The starting design was an antibody Fv directed at an MmcQ/YjbR family DNA-binding protein from Maricaulaceae. All structures and binding effects described here were predicted by computation, and none was measured.

Target sequence: MHKDLPELIAYALTLPEASEHHPWGDIAIKVGGKKTFVFMSGGRSGTGCAITAKLPESGQAVLSVHEFASPAGYGLGKSGWVYACFEEGEDAPVELLKGWIDESWRAIAPKALVKAFSAGVQPR

Starting Fv: VH: EVQLVQSGAEVKKPGASVKVSCKASGYTEDNLIISWVRQAPGQRLEWMGYINWESDYTKYNEKFTGRVTITRDTSASTAYMELSSLRSEDTAVYYCARQPSFPGFSFDDDFDYWGQGTLVTVSS VL: DIQMTQSPSSLSASVGDRVTITCRASQDDIFFLNWYQQKPGKAPKLLLYYIDSAESGVPSRFSGSGSGTDYTLTISSLQPEDFATYFCQQHDLDYLTFGGGTKVEIK

Computed backbone of the complex, before any changes:
Amino acid sequence: MHKDLPELIAYALTLPEASEHHPWGDIAIKVGGKKTFVFMSGGRSGTGCAITAKLPESGQAVLSVHEFASPAGYGLGKSGWVYACFEEGEDAPVELLKGWIDESWRAIAPKALVKAFSAGVQPR
Amino acid sequence: EVQLVQSGAEVKKPGASVKVSCKASGYTEDNLIISWVRQAPGQRLEWMGYINWESDYTKYNEKFTGRVTITRDTSASTAYMELSSLRSEDTAVYYCARQPSFPGFSFDDDFDYWGQGTLVTVSS
Amino acid sequence: DIQMTQSPSSLSASVGDRVTITCRASQDDIFFLNWYQQKPGKAPKLLLYYIDSAESGVPSRFSGSGSGTDYTLTISSLQPEDFATYFCQQHDLDYLTFGGGTKVEIK
């Protein structure tokens, strides 16, 4: 497992109603046990840090600025999903990717849950 | 070009088992999901389970739990589906299909290849 | 598991007609919604994936739409080669389920 992947998984699981699932043996984090808001894996090599998240707000800027980002495959890019992969030995930009996880969760979680979280979230 | 070639039709008695093979050719080394789907005469398609080719990870439809086993032999480029304790209602055409895996990113979006089908008839 | 209810179960139409087929999911937690065409004695063929994306070689008269629990396949001007059975298919990344199918027949 890439050295940065555990931290991203742990971060995604701190979000309200987040749960970990393993489609095909990879990683999907769902909100409310139903809707996936982020996919993570070892990438094509199995040893990297791959992430796919829905970025309706920042996605176009991310795709234009960051060479490591590309539209997600299998039609997901049309719906604002963005893919990135960092190889073994390459540092992943963990703080940026936590921002992707946050945006994706907000895009997919029920609006009431997002409102409740925003109203109750205070600086830690 | 990806091709999936299945073993020939079979006639079985109730209580027997059947093992259908699915030989893949022309595939890439990327994440490859082989699903097994059946269709009784005039009925809907019914998903039975899948195998992740690289990891050997399997997932089964709970309706078949305890009766279906999906395996693969990488040296022969062949997947297998074995259904045990056959009943007359298991009479169907059985398909293997290559489906896109996710979260794997792929440049190639033309992923849905089906075998030709294998008729399994269960009669006394 | 998610059940897919497809309607109508069959329809008769003429060449040139606009045809609309619907699928309703029992829950709104599906991730992929695909459409397949199946002709007698043949394996299904992928037509649309991820709601409205066309597979390579699929004519532009085929289109998809929908969200949540309700999804639609539309054939804008039916052609002779379009007489077939159409299935929706969902997967929630763990399980796959298919609709019951809609048989489109010549009138």

Residues are numbered sequentially along each chain, not by an antibody scheme. The Fv sat across two target loops, one carrying Trp24 and the other Tyr74. Heavy-chain Ile33, Tyr50, Asn52 and Tyr57 gathered around Trp24, while Phe102 and Pro103 of CDR-H3 touched both Trp24 and the target's strand residue Phe39. Light-chain Phe31 and Leu93 also met Phe39, and light-chain Phe32, Tyr49 and Tyr50 lay along the target from Tyr74 to Ser79. This design served as the first lead.

## Mutant 1: heavy-chain 102 and 109

Heavy-chain F102Y+D109S, both in CDR-H3, left predicted affinity about level, and the starting design remained the lead. Phe102 had touched the target's Trp24, Phe39 and Thr52, whereas tyrosine kept only Trp24. Position 109 had no lasting contact as either residue. Heavy-chain Phe107 newly reached target Gly73, which may have offset the loss.

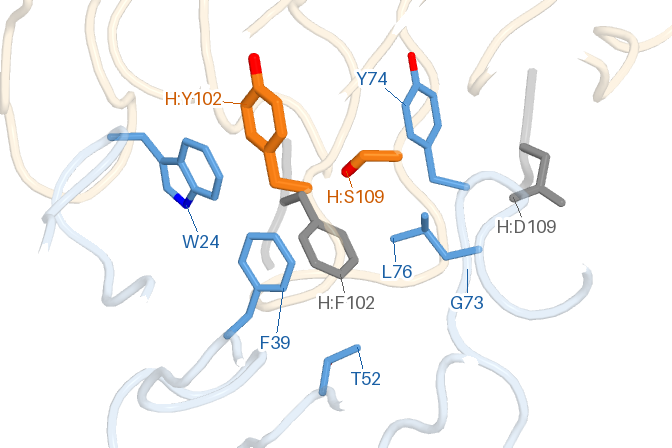
Heavy-chain F102Y+D109S near Trp24, Phe39 and Thr52, with old side chains in gray, new ones in orange and target residues in blue. Throughout, dashed lines are the polar contacts of just the one model drawn; only those that persist from model to model count as bonds in the text.

## Mutant 2: heavy-chain 54 and 104

With heavy-chain E54R+G104F, computed binding went up, and this mutant became the current lead. Neither original residue had held a steady contact. Arg54 in CDR-H2 only grazed the target's Gly43 to Gly46 loop, while Phe104 in CDR-H3 settled against target Phe39. Replacing glycine with a ring that covers nonpolar surface is a plausible source of the gain, though the swaps were not tested separately.

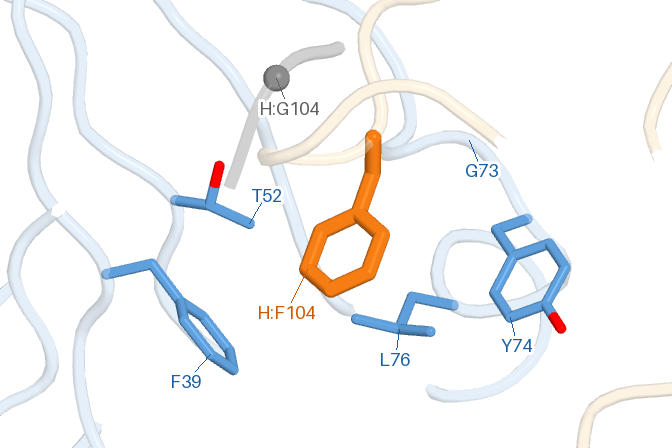
Heavy-chain G104F with target Phe39, Thr52 and Tyr74, the old binder superimposed on the new pose.

## Mutant 3: heavy-chain 52 and light-chain 94

Heavy-chain N52S plus light-chain D94G made no clear difference to computed binding and was not kept. In CDR-H2, the shorter serine lost the hydrogen bond from Asn52 to the backbone of target Trp24. In CDR-L3, glycine gave up the contact of Asp94 with target Pro23. Possibly in compensation, heavy-chain Pro103 and Phe104 formed backbone hydrogen bonds to the target's Thr52 and Tyr83.

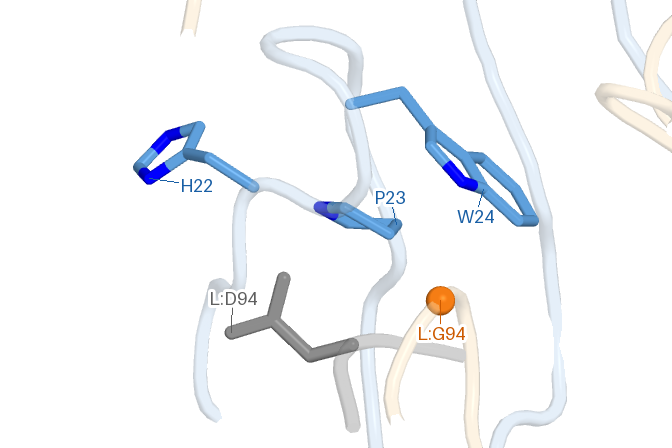
Light-chain D94G beside target His22, Pro23 and Trp24.

## Mutant 4: light-chain 49 and 93

Light-chain Y49L+L93Y was a poorer predicted binder than the current lead and was dropped. Framework position 49 still touched target Tyr74 as leucine. In CDR-L3, Tyr93 kept target Pro23, reached His21 and hydrogen-bonded to Lys30, but left Phe39, which Leu93 had covered. The bond from light-chain Ser53 to target Lys78 also disappeared. The new polar contact may have been a poor trade for nonpolar packing.

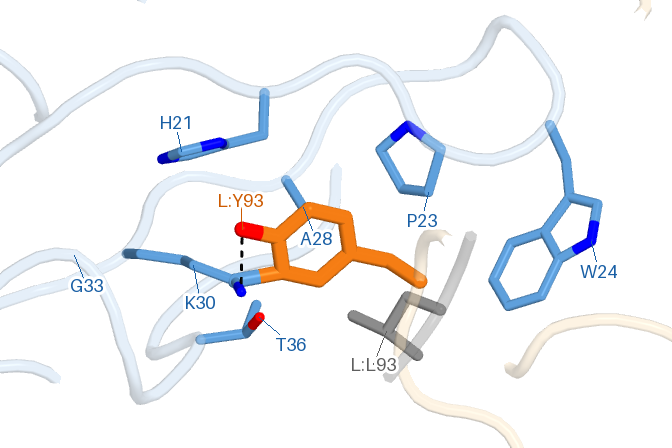
Light-chain L93Y among target His21, Pro23 and Lys30.

## Mutant 5: heavy-chain 107 and 111

Predicted affinity hardly moved with heavy-chain F107R+F111L, so the current lead stood. Arg107 lay against target Arg44 as Phe107 had, but now brought like charges together. Leu111 made firmer contact with target Tyr74 than Phe111 had, and light-chain Asp52 gained a salt bridge to Lys78. These gains may have balanced the repulsion.

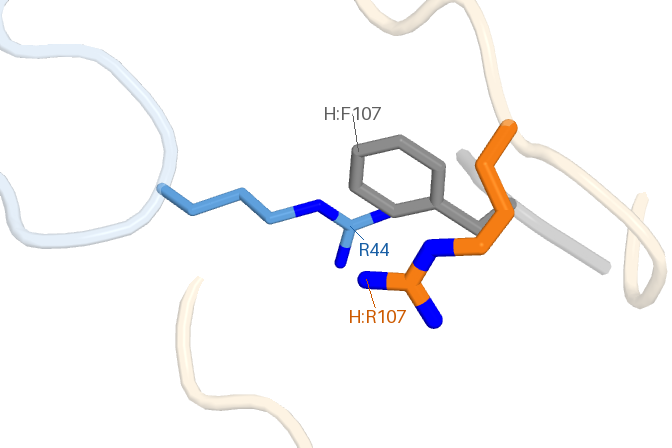
Heavy-chain F107R next to target Arg44.

## Mutant 6: light-chain 32 and 49

Light-chain F32L+Y49M was computed to be roughly neutral and was not carried forward. Both new side chains stayed on target Tyr74, although Leu32 in CDR-L1 lost the Leu76 contact that phenylalanine had made. Light-chain Leu46 joined in at Tyr74, while Ser53 lost its bond to target Lys78. Flexible nonpolar side chains seemed able to stand in for these rings.

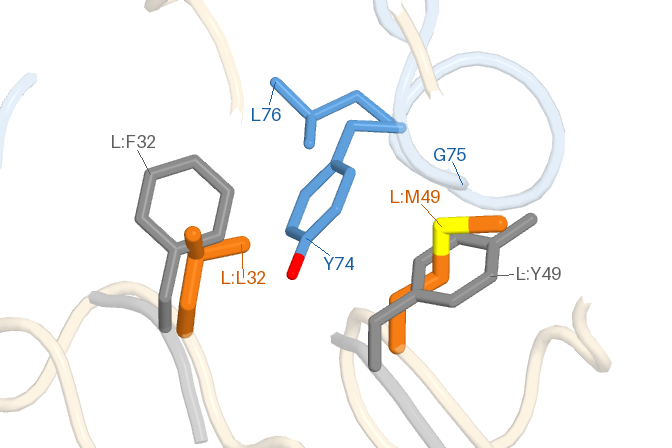
Light-chain F32L+Y49M by target Tyr74, Gly75 and Leu76.

## Mutant 7: heavy-chain 105 and 106

Predicted affinity rose with heavy-chain F105P+S106A, which took over as the current lead. Phe105 had rested against the target's Gly43 and Arg44, whereas proline met Ser70 and Tyr83. Ala106 brushed target Pro71 to Gly73, where serine had made no steady contact.

Neighboring CDR-H3 residues shifted too. Ser101 gained a backbone hydrogen bond to target Tyr74, and Phe102 extended to Met40 and Ser41, although Phe104 left Phe39. Proline restricts the backbone, so the pair may have favored a loop shape that fitted better overall.

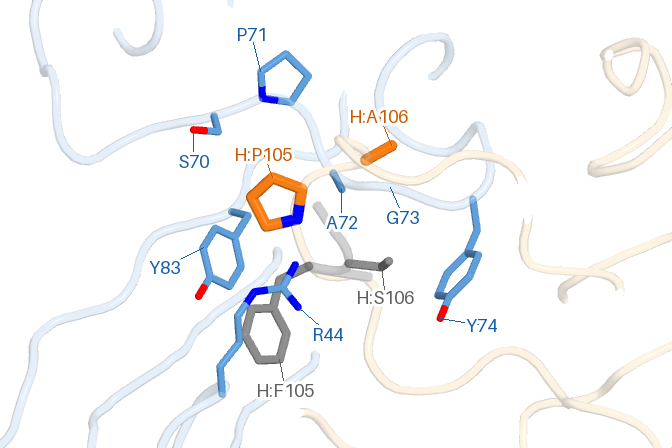
Heavy-chain F105P+S106A with target Arg44, Ser70 to Tyr74, and Tyr83.

## Mutant 8: heavy-chain 102 and light-chain 93

Heavy-chain F102E plus light-chain L93I was computed to be unfavorable and was set aside. Phe102 had filled a broad patch including the target's Trp24, Phe39, Met40 and Tyr83. Glutamate exchanged this for a hydrogen bond to Ser41 and put a negative charge near target Asp26. Ile93 kept Pro23 and Phe39 but lost Trp24 and Thr36, and the bond from heavy-chain Ser101 to target Tyr74 was among the other losses. Either swap could have been responsible.

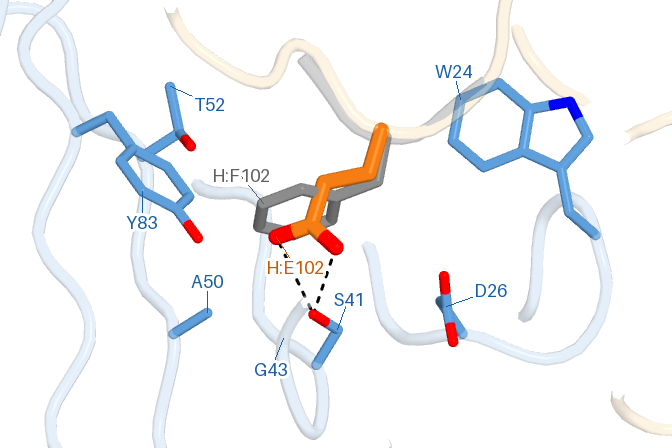
Heavy-chain F102E with target Trp24, Asp26, Ser41 and Tyr83.

## Mutant 9: light-chain 91

The single swap light-chain H91D gave a better predicted binder and became the current lead. In CDR-L3, His91 had only skimmed target Trp24, and aspartate made no steady contact at all. Its neighbor Asp92, however, recovered a backbone hydrogen bond to target Lys30 seen in the starting design. The effect was probably indirect, since the contacts at 91 do not explain it.

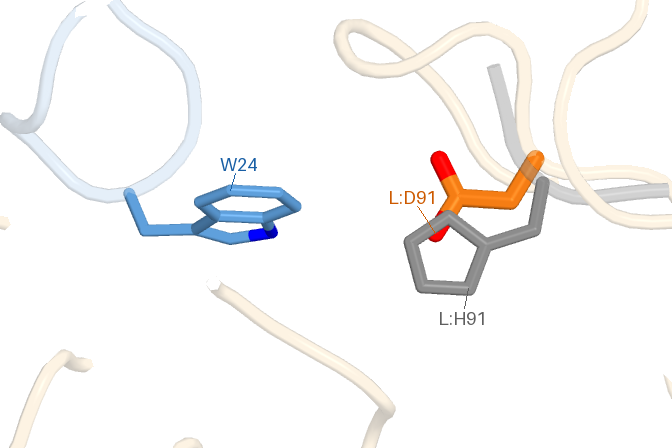
Light-chain H91D near target Trp24.

## Mutant 10: light-chain 50

Computed binding went down with light-chain Y50H in CDR-L2, leaving the current lead in place. Histidine kept tyrosine's contacts with target Gly75 and Leu76 and added a hydrogen bond to Ser79. Elsewhere, light-chain Phe31 lost target Thr36, and Asp92 lost its bond to Lys30. The smaller, more polar ring may have covered Leu76 less well or unsettled the light chain's fit.

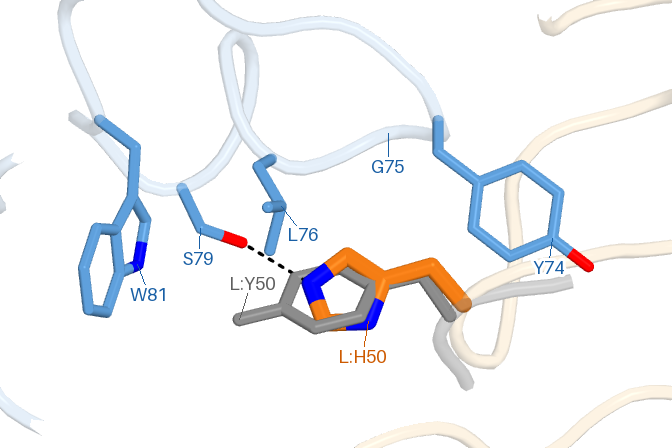
Light-chain Y50H against target Gly75, Leu76 and Ser79.

## Mutant 11: heavy-chain 101 and 102

Heavy-chain S101P+F102P left computed binding essentially unchanged and was not adopted. Pro101 stayed on target Trp24 but, lacking a backbone NH, made no hydrogen bond to Tyr74. Pro102 touched Trp24 and Tyr74 in place of phenylalanine's broad patch. Meanwhile, heavy-chain Glu29 reached target Arg44, and Arg54 bonded to the Gly43 backbone. These contacts, or a stiffer loop, may have made up the difference.

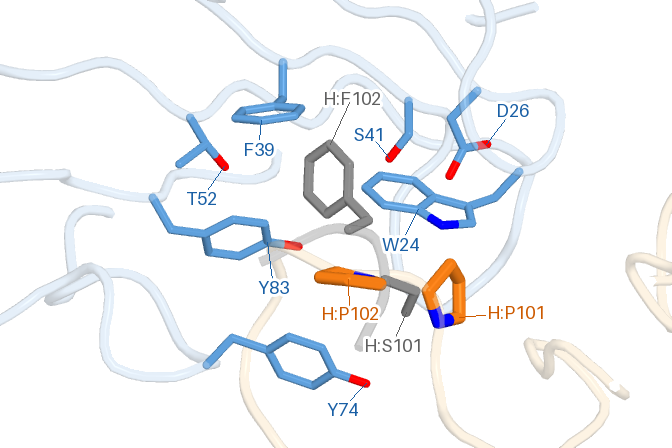
Heavy-chain S101P+F102P near target Trp24, Phe39 and Tyr74.

## Mutant 12: heavy-chain 102 and light-chain 93

For heavy-chain F102L plus light-chain L93I, predicted affinity fell sharply, and the current lead was retained. Leu102 held the target's Trp24 and Phe39 but no longer reached Met40, Ser41, Ala50 or Tyr83, and Ile93 lost Thr36. Heavy-chain Phe104 also lost its contact with target Gly43 and its backbone bond to Gly73.

Losing the ring at 102 is an incomplete explanation, because the double proline mutant was tolerated. Every mutant that replaced light-chain Leu93 did worse, which casts suspicion on that position, although it was never changed alone.

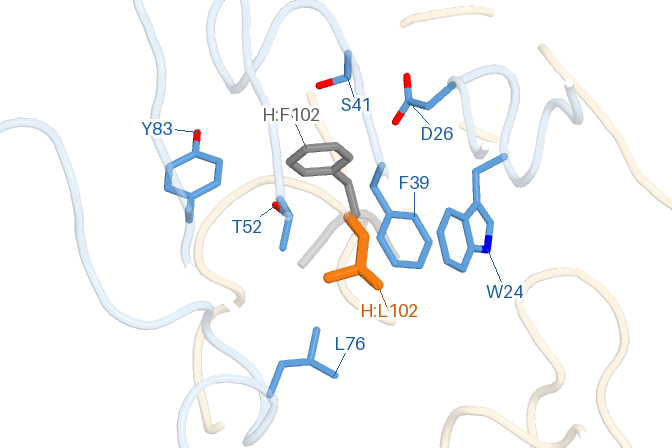
Heavy-chain F102L with target Trp24, Phe39, Ser41 and Tyr83.

## Mutant 13: heavy-chain 101 and light-chain 30

Heavy-chain S101D plus light-chain I30M lowered predicted affinity and was discarded. Asp101 formed a salt bridge with target Arg44 but gave up both Trp24 and the backbone bond to Tyr74. Met30 in CDR-L1 lost isoleucine's faint touch on target Lys35. Since Pro101 had kept Trp24 while losing the same bond, leaving Trp24 may have been the costlier change.

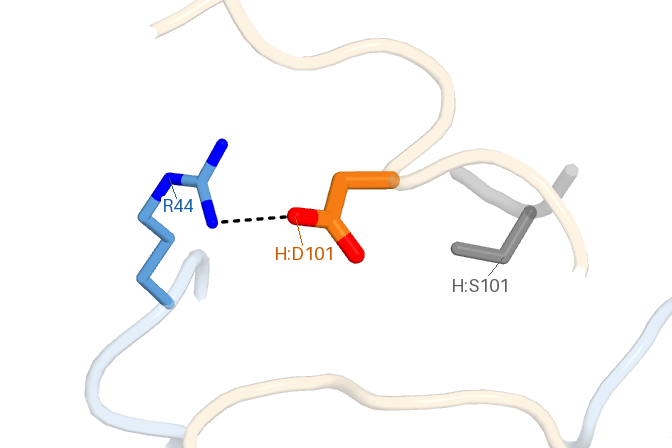
Heavy-chain S101D with target Arg44, the old binder superimposed on the new pose.

## Mutant 14: light-chain 32

Light-chain F32I on its own was a far poorer predicted binder and was not kept. Isoleucine retained target Tyr74 and lost Leu76, but so had leucine in the neutral F32L+Y49M mutant. This time light-chain Phe31 also lost target Thr36, and heavy-chain Ser101 and Phe104 lost Trp24 and Gly43, despite a new bond from light-chain Asn34 to Tyr74. Isoleucine branches close to the backbone, which may have disturbed the surrounding loops.

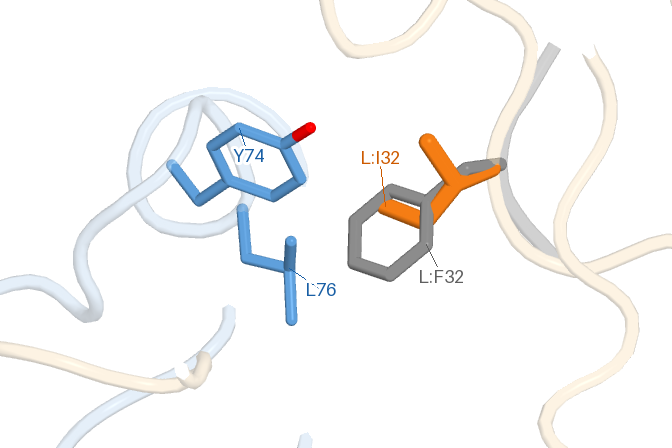
Light-chain F32I beside target Tyr74 and Leu76.

## The final design

The best design overall was mutant 9, carrying heavy-chain E54R+G104F+F105P+S106A and light-chain H91D. It was a far better predicted binder than the starting Fv, with a confidently modelled interface.

Final Fv: VH: EVQLVQSGAEVKKPGASVKVSCKASGYTEDNLIISWVRQAPGQRLEWMGYINWRSDYTKYNEKFTGRVTITRDTSASTAYMELSSLRSEDTAVYYCARQPSFPFPAFDDDFDYWGQGTLVTVSS VL: DIQMTQSPSSLSASVGDRVTITCRASQDDIFFLNWYQQKPGKAPKLLLYYIDSAESGVPSRFSGSGSGTDYTLTISSLQPEDFATYFCQQDDLDYLTFGGGTKVEIK

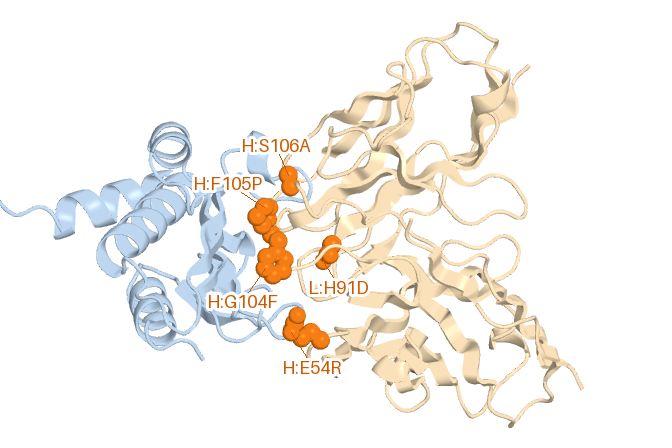
The whole final complex, with the target in pale blue, the binder in pale orange and side chains that differ from the start as orange spheres.

## What the predictions favor

The predictions favored nonpolar coverage of the target's Trp24, Phe39, Tyr74, Leu76 and Tyr83, supported by backbone hydrogen bonds. On the heavy chain, Ile33, Tyr50, Asn52 and Tyr57 surrounded Trp24, and CDR-H3 did best with a small, uncharged residue at 101, rings at 102 and 104, proline at 105 and alanine at 106. Phenylalanine gave the widest coverage at 102, though tyrosine and proline were tolerated alongside other swaps.

On the light chain, the preferred residues were phenylalanine at 31, phenylalanine or possibly leucine at 32, tyrosine at 50, aspartate at 91 and leucine at 93. Acidic residues at the rim, heavy-chain Asp108 and light-chain Asp28 and Asp52, paired with the target's Arg44, Lys34 and Lys78.

The predictions argued against isoleucine at light-chain 32 and histidine at light-chain 50. Less certainly, because these swaps came in pairs, they disfavored replacing light-chain Leu93, placing leucine at heavy-chain 102, or placing an acid at heavy-chain 101 or 102. A new hydrogen bond or salt bridge did not reliably raise predicted affinity when existing packing was lost along with it.